Client: How does a binder grip a site where greasy side chains lie among charged ones? My target, an XRE family transcriptional regulator from Opitutae, presents phenylalanines and methionines alongside glutamates and an aspartate.

The target sequence is: MKTQNLIPLDPPGTILLQEFIEPMGLTQKACAAGSGIPYVRFNELIHGKRRISGEYALRLGYFFQMEPQFWINLQADYDLRKASRVQGNLKNKIHPASELIAV

My starting minibinder is: SIMQKLIILWARANLKYIKLQILVIKQIEDPKELKRKKDDFAVFATDQLDAIKRAAKDVAENEPIDEDQDKEIQKLIKEIFDAIEENKALQ

Folding the sequences together gives this model.
Amino acid sequence: MKTQNLIPLDPPGTILLQEFIEPMGLTQKACAAGSGIPYVRFNELIHGKRRISGEYALRLGYFFQMEPQFWINLQADYDLRKASRVQGNLKNKIHPASELIAV
Amino acid sequence: SIMQKLIILWARANLKYIKLQILVIKQIEDPKELKRKKDDFAVFATDQLDAIKRAAKDVAENEPIDEDQDKEIQKLIKEIFDAIEENKALQ
Repeated sequence: MKTQNLIPLDPPGTILLQEFIEPMGLTQKACAAGSGIPYVRFNELIHGKRRISGEYALRLGYFFQMEPQFWINLQADYDLRKASRVQGNLKNKIHPASELIAV
Repeated sequence: SIMQKLIILWARANLKYIKLQILVIKQIEDPKELKRKKDDFAVFATDQLDAIKRAAKDVAENEPIDEDQDKEIQKLIKEIFDAIEENKALQ
């Protein structure tokens, strides 16, 4: 049996919904209005259809009164983990720069 | 208070994220990559813990606090610290 990553690959919006919005008893509409993120785009963040940009990280950080870096880090890790799963064996296709220089 | 509740939610989200990252880092096979990832993450996680502590201190200095919520915050601070120490111990 392959022991490859069985760790959940959820977009940052899952944490936004499950750890902030739902426990506060808020609606996505209210959070979108409060953060100044248009509702459609806010919904896209929740469902992983839109990345958390630097601007959105600031807006979420100010709205939830937390360090914006939290959202940036979640997004960066998600992006890398998603790419790794989709582009399996990419390492086998890429020759490191050292192979070009050492000759 | 509402501010204490926000701190609790932020701390819980951090703890959840830290535990997930420990699992991800444990799966790294290259020792050099593992060390780099755990060291970078330790900086982030420590900065987050320090920010949570400052937020809790600011609330306690500027408004009446709920004692049960303060106990929960202190518990979460300890749990985050312990998780950071677990990350540092990865090989």

Consultant: It has to cover the nonpolar patches without stranding charges away from water. Here the binder's first helix runs across the site, supported by its second. All structures and outcomes we discuss are computed, with nothing measured.

Client: Call the best design so far the parent. Binder L9, on the first helix, rests against target P23 and M24. Does L9W enhance binding?

Consultant: No, predicted binding is essentially unaltered. Tryptophan meets the same two residues, so the extra bulk seems tolerated but unrewarded. The parent stays.

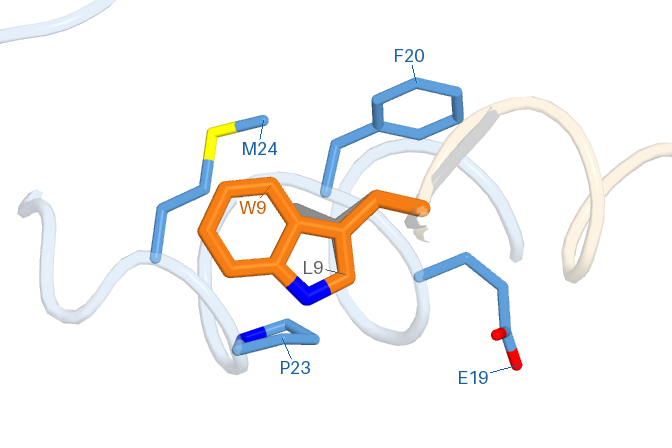
L9W near target E19, F20, P23 and M24, with the old side chain gray, the new one orange and target residues blue. Each close-up shows one of several predicted models, with close polar atoms joined by dashes; the description keeps to bonds found in a majority of the models.

Client: Farther along that helix, binder Q27 lies against target I7. How do you rate Q27N?

Consultant: Most likely neutral in the prediction, so it is not kept. The shorter amide trades target I7 for T3, apparently an even exchange.

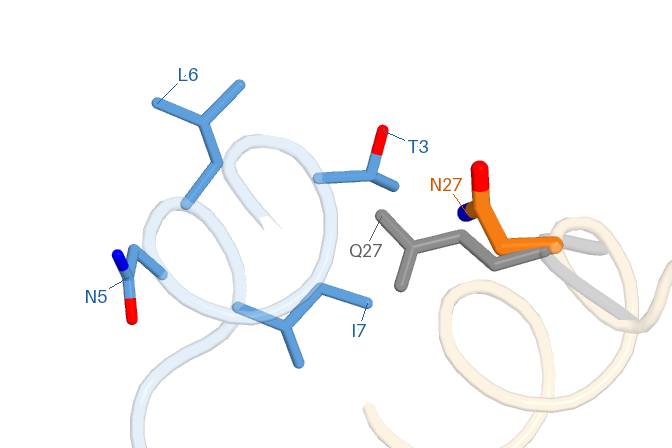
Q27N near target T3, N5 and I7.

Client: Binder A13, mid-helix, nestles against target E19, F20 and F70. True or false: A13K would outperform the parent.

Consultant: False, it is predicted to underperform badly, and no reliable binding arrangement emerges. Probably a long, charged side chain cannot fit where a methyl group meets two aromatic rings, even with a glutamate nearby.

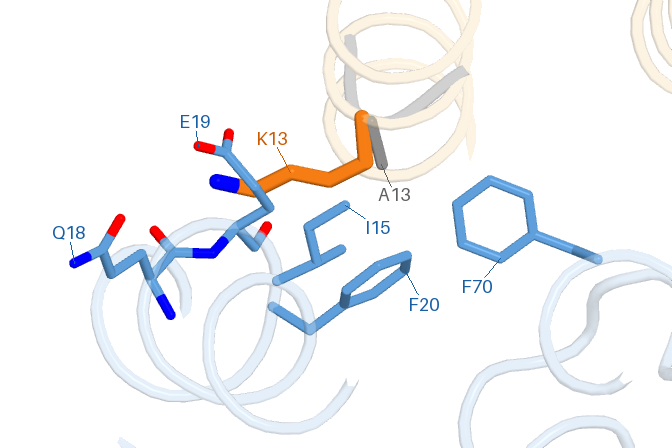
A13K, overlaid on the parent's pose, near target E19, F20 and F70.

Client: On the second helix, binder F44 contacts target Q69, F70 and N73. Where should F44W rank?

Consultant: Below the parent in predicted binding. Tryptophan keeps target F70 and N73 but loses Q69, suggesting that the smaller ring fits this surface better.

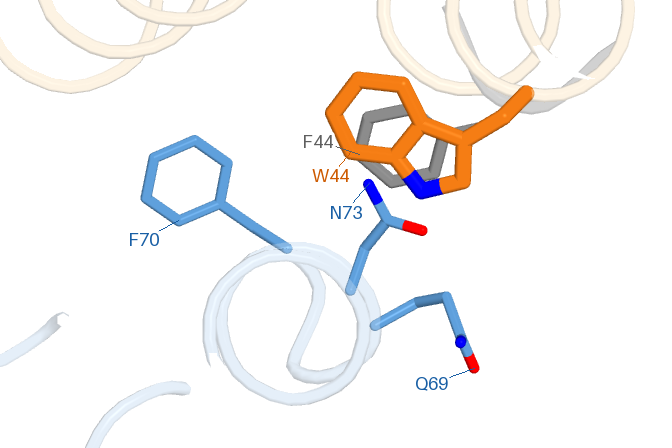
F44W near target Q69, F70 and N73.

Client: Binder V24 sits against target I7 and R81, while binder K37, on the second helix, grazes target L80. Is the variant with V24Y and K37W a stronger binder?

Consultant: No, it is predicted to be much weaker. Tryptophan reaches target L80, R81 and S84, but tyrosine only skims I7. The binder shifts, and its A13, L20 and A51 lose contact with target F70, I7 and E67, respectively. Added bulk may displace it, though neither edit can be blamed individually.

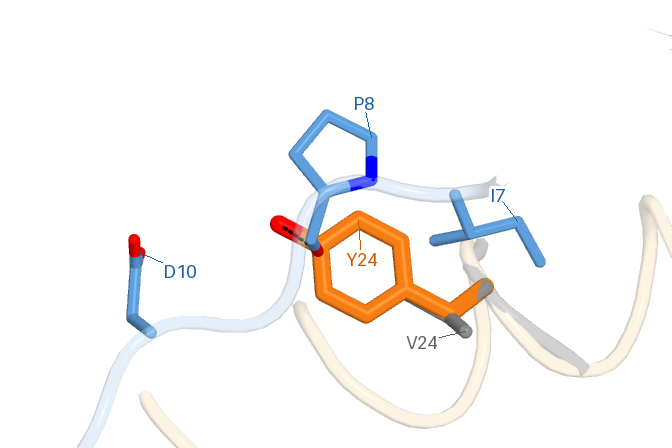
V24Y near target I7, P8 and D10, with the parent overlaid on the new pose.

Client: Back to binder L9, against target P23 and M24. What happens to affinity with L9D?

Consultant: Predicted affinity falls sharply, leaving no dependable docking arrangement. Since leucine and tryptophan both serve here, the patch probably needs nonpolar cover, which a short, charged aspartate cannot give.

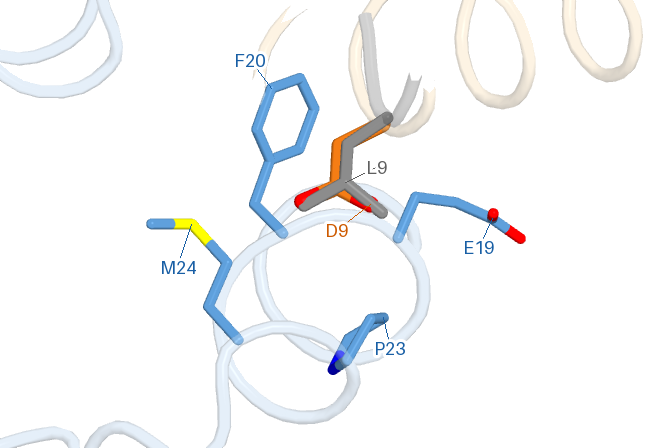
L9D near target F20, P23 and M24.

Client: Binder K37 only grazes target L80. Does K37A alone enhance binding?

Consultant: No, predicted binding is greatly diminished. Alanine makes no lasting target contact. Binder W10 gains target F70, but binder A13, K16 and L20 lose contacts with target F70, E19 and I7, respectively. The lysine's own faint contact does not explain so large an effect.

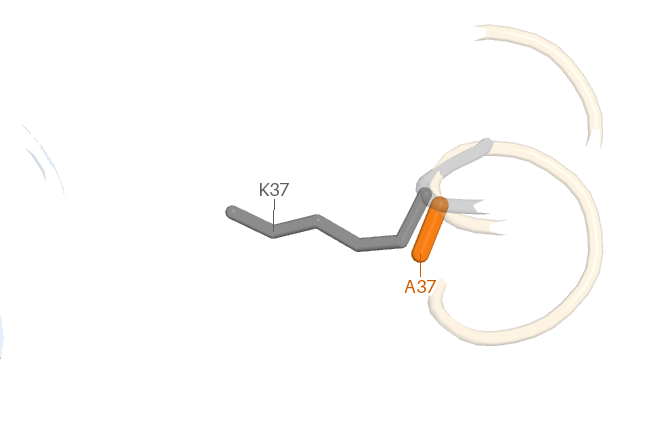
K37A, with the parent overlaid on the new pose and no target residue close enough to draw.

Client: Early in the first helix, binder L6 leans on target M24 and Q65. How do you rate L6F?

Consultant: Very harmful, by the prediction. Phenylalanine touches the same residues, so the contacts offer no explanation. Perhaps a flat ring fits less well than branched leucine.

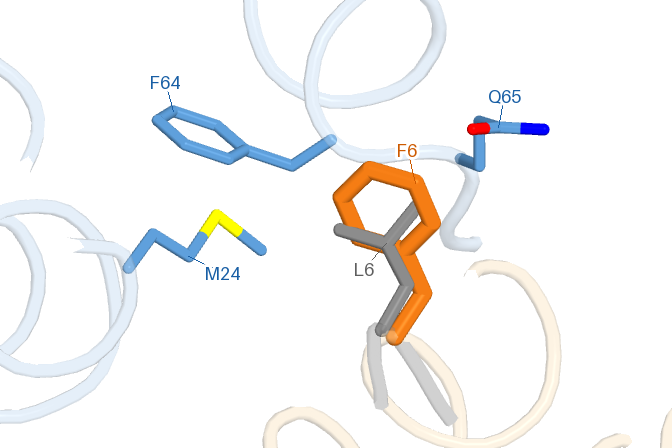
L6F near target M24, F64 and Q65.

Client: Binder K5 brushes target P23, and binder Q21 hydrogen-bonds to target D77. True or false: K5R with Q21W would outperform the parent.

Consultant: False, it is expected to underperform. Arginine gains a hydrogen bond to the backbone of target P23, while tryptophan loses the one to D77 and hardly reaches it. That loss may outweigh the gain, but the edits are not separated.

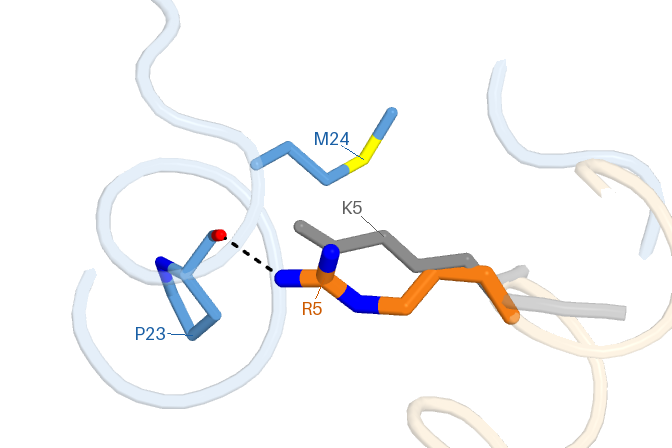
K5R near target P23 and M24.

Client: Binder Q48, on the second helix, lightly touches target E67, Q69 and F70. Where should Q48N rank?

Consultant: Below the parent, as modelled. Asparagine retains only a faint touch on target F70, and binder A13 loses that ring. Looser packing around it may be the cost.

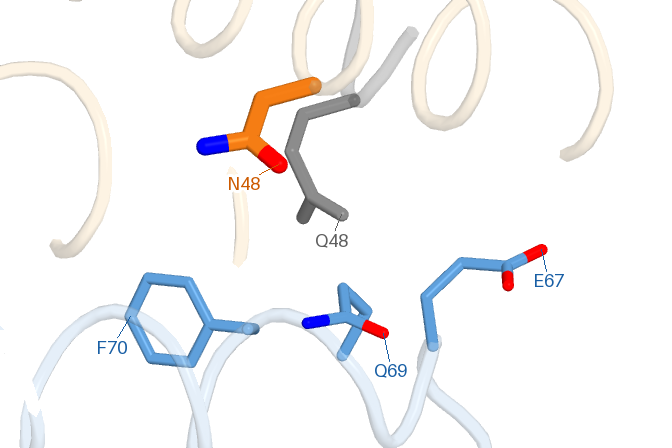
Q48N near target E67, Q69 and F70.

Client: Farther along, binder R54 just reaches target E67. Is the R54A variant a stronger binder?

Consultant: Yes, it is predicted to be stronger and becomes the parent. Alanine has no persistent target contact, so no new interaction explains this. Possibly it favors the helix while removing a flexible side chain that contributed little.

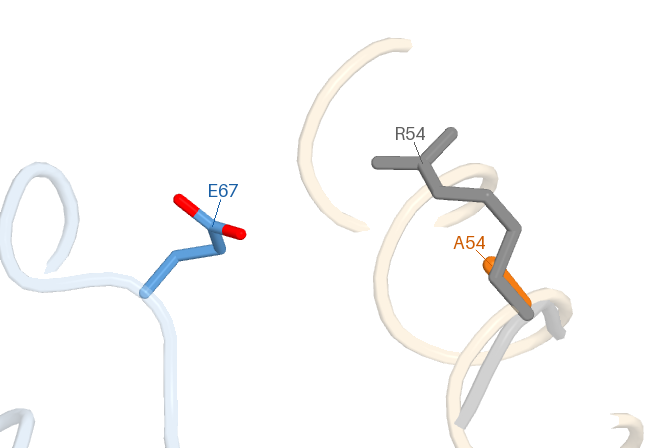
R54A near target E67.

Client: In this parent, binder L6 rests on target M24 and Q65, and binder Q21 skims target D77. What happens to affinity with L6Y and Q21D?

Consultant: Predicted affinity falls steeply, with no trustworthy arrangement of the complex. Tyrosine may fit poorly, as phenylalanine seems to, and aspartate may repel target D77. Either or both could be responsible.

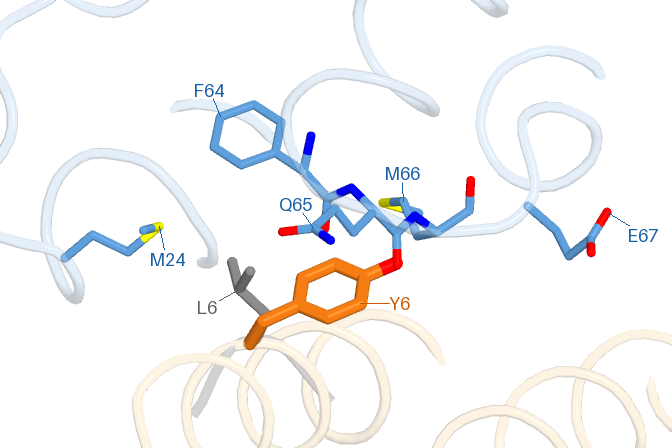
L6Y, overlaid on the parent's pose, near target M24, F64 and Q65.

Client: Binder M3, near the chain's start, contacts target Q65, while binder A55, on the second helix, has no regular partner. Do M3R and A55K together enhance binding?

Consultant: Yes, predicted binding is enhanced, and both edits join the parent. Each new side chain only brushes target Q65, while binder K5 now lies against target M24. Extra positive charge may suit the neighborhood of target E67, but this variant cannot divide the credit.

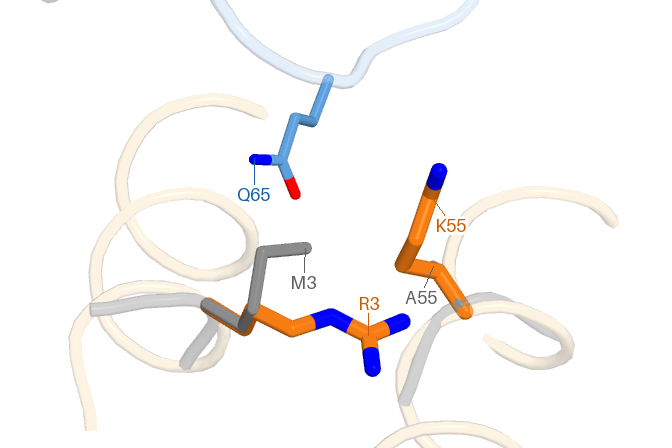
M3R and A55K near target Q65.

Client: On the first helix, binder K16 lies along target I15 and E19, forming a salt bridge with the latter. How do you rate K16Y?

Consultant: Severely harmful in the prediction, with no credible bound arrangement. Lysine offers both a flexible hydrocarbon stem and a positive tip. Tyrosine cannot replace that charge pairing, and its ring may crowd the site.

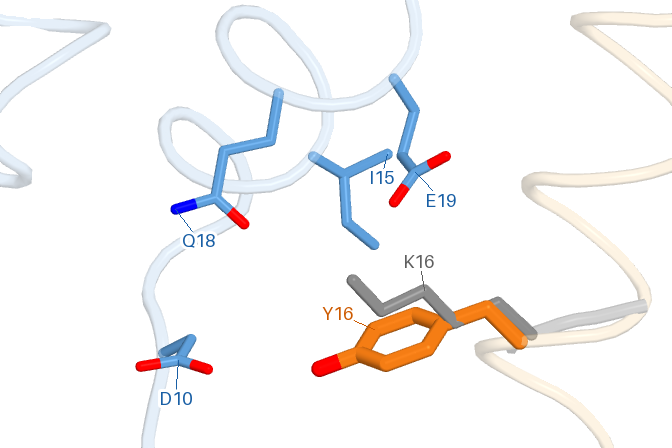
K16Y near target I15, Q18 and E19.

Client: Binder Q48 now sits against target F70. True or false: Q48D would outperform the parent.

Consultant: False, the two are predicted to tie, so glutamine stays. Aspartate just grazes target N73; binder N14 loses target F70, and binder Y17 loses N73. These contacts do not explain the tie. Asparagine is similarly short and fared worse in an earlier parent, so length alone is no guide.

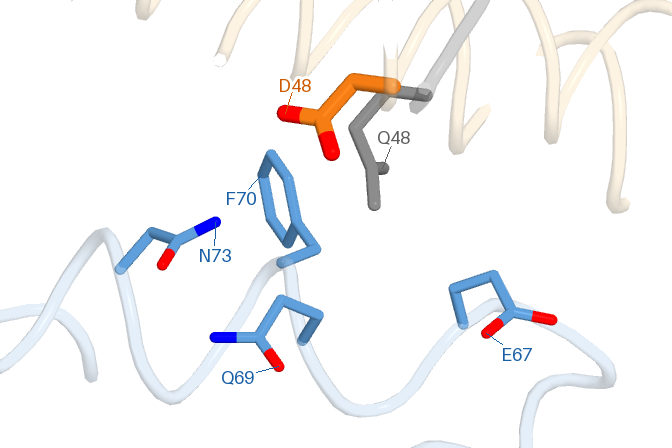
Q48D near target Q69, F70 and N73.

Client: Binder N14, in the middle of the first helix, also touches target F70. Where should N14L rank?

Consultant: Above the parent in predicted binding, so it is carried forward. Leucine keeps the contact with target F70, and binder Y17 gains a hydrogen bond to the backbone of target L74. A nonpolar side chain probably suits the ring better than an amide, and leucine also favors helices.

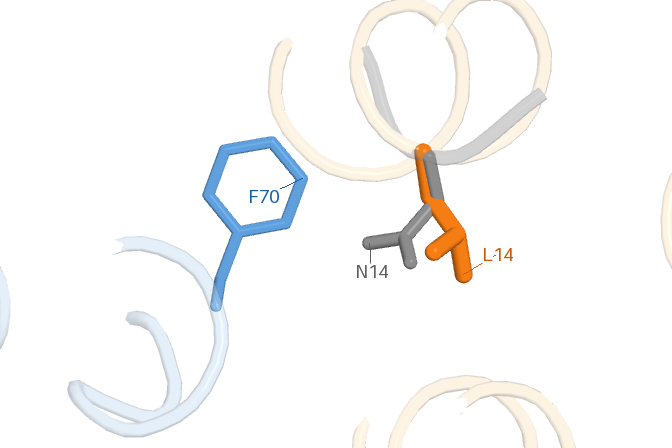
N14L near target F70.

Client: Binder K55 brushes target Q65. Is the K55A variant a stronger binder?

Consultant: No, it is predicted to be equivalent, and lysine stays. Alanine has no consistent target contact, so the lysine seems dispensable here. That suggests M3R supplied the earlier paired gain, though the parent has since acquired N14L.

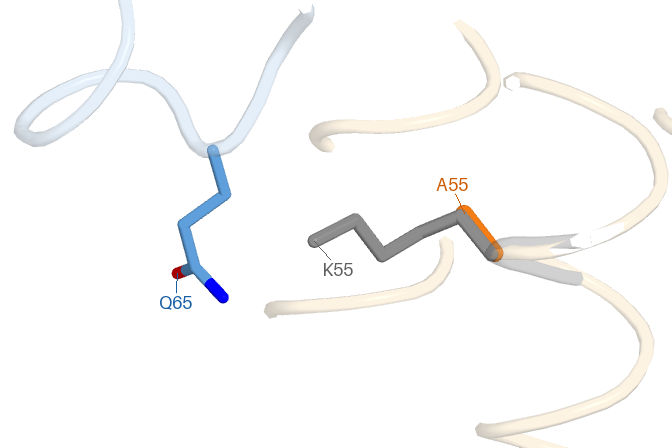
K55A near target Q65.

Client: Starting again from binder K55 and its light touch on target Q65, what happens to affinity with K55R?

Consultant: Predicted affinity holds steady, and the parent is unchanged. Arginine hydrogen-bonds to the backbone of target Q65 and forms a salt bridge with E67. At this edge, such bonds may only replace ones made with water.

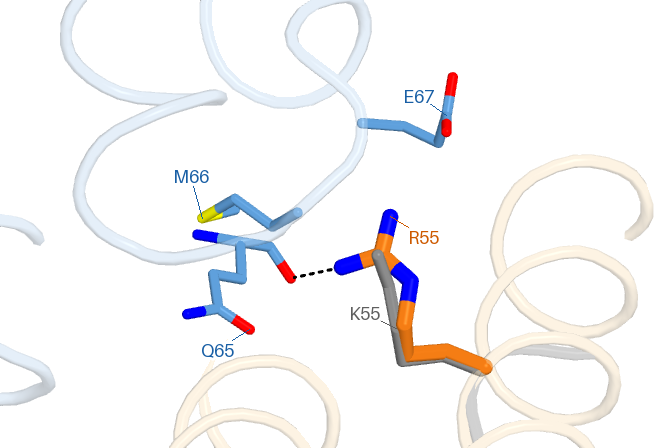
K55R near target Q65, M66 and E67.

Client: Which design comes out best overall?

Consultant: The one carrying M3R, N14L, R54A and A55K. It is predicted to bind far better than the start, with a confidently modelled interface.

Its sequence is: SIRQKLIILWARALLKYIKLQILVIKQIEDPKELKRKKDDFAVFATDQLDAIKAKAKDVAENEPIDEDQDKEIQKLIKEIFDAIEENKALQ

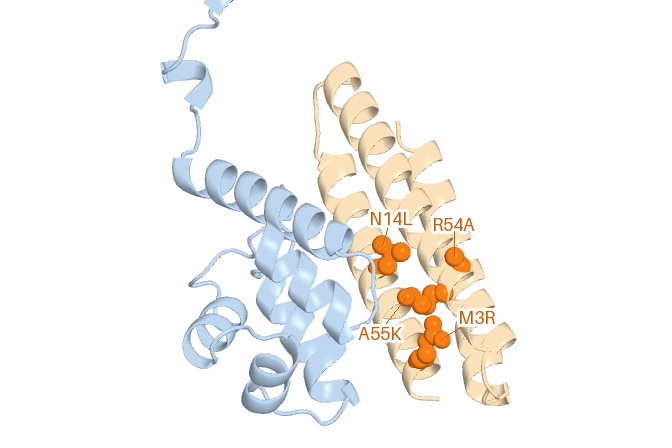
The final complex, with the target pale blue, the binder pale orange and side chains changed from the start as orange spheres.

Client: So what does this target want from a binder?

Consultant: The predictions favor a closely fitted, largely nonpolar face on the first helix. That means leucine at binder position 6 against target M24, a sizable nonpolar residue at 9 over target P23 and M24, little alanine at 13 beside target F20 and F70, and leucine at 14 on target F70. From the second helix, phenylalanine at 44 is preferred to tryptophan.

Around that core, they favor keeping binder K16 paired with target E19, and binder Y17 and Q21 hydrogen-bonded to target D77. Binder W10 covers target M66 and E67, and binder L20, L23 and V24 gather around target I7, although Y17, Q21 and these four are never edited alone. Lysine at 37 and alanine at 54 are favored for less obvious reasons, while position 55 accepts alanine, lysine or arginine.

The predictions argue against aromatic rings at binder positions 6 and 16, aspartate at 9 and lysine at 13. They also caution against assuming that a larger side chain or another salt bridge will tighten binding.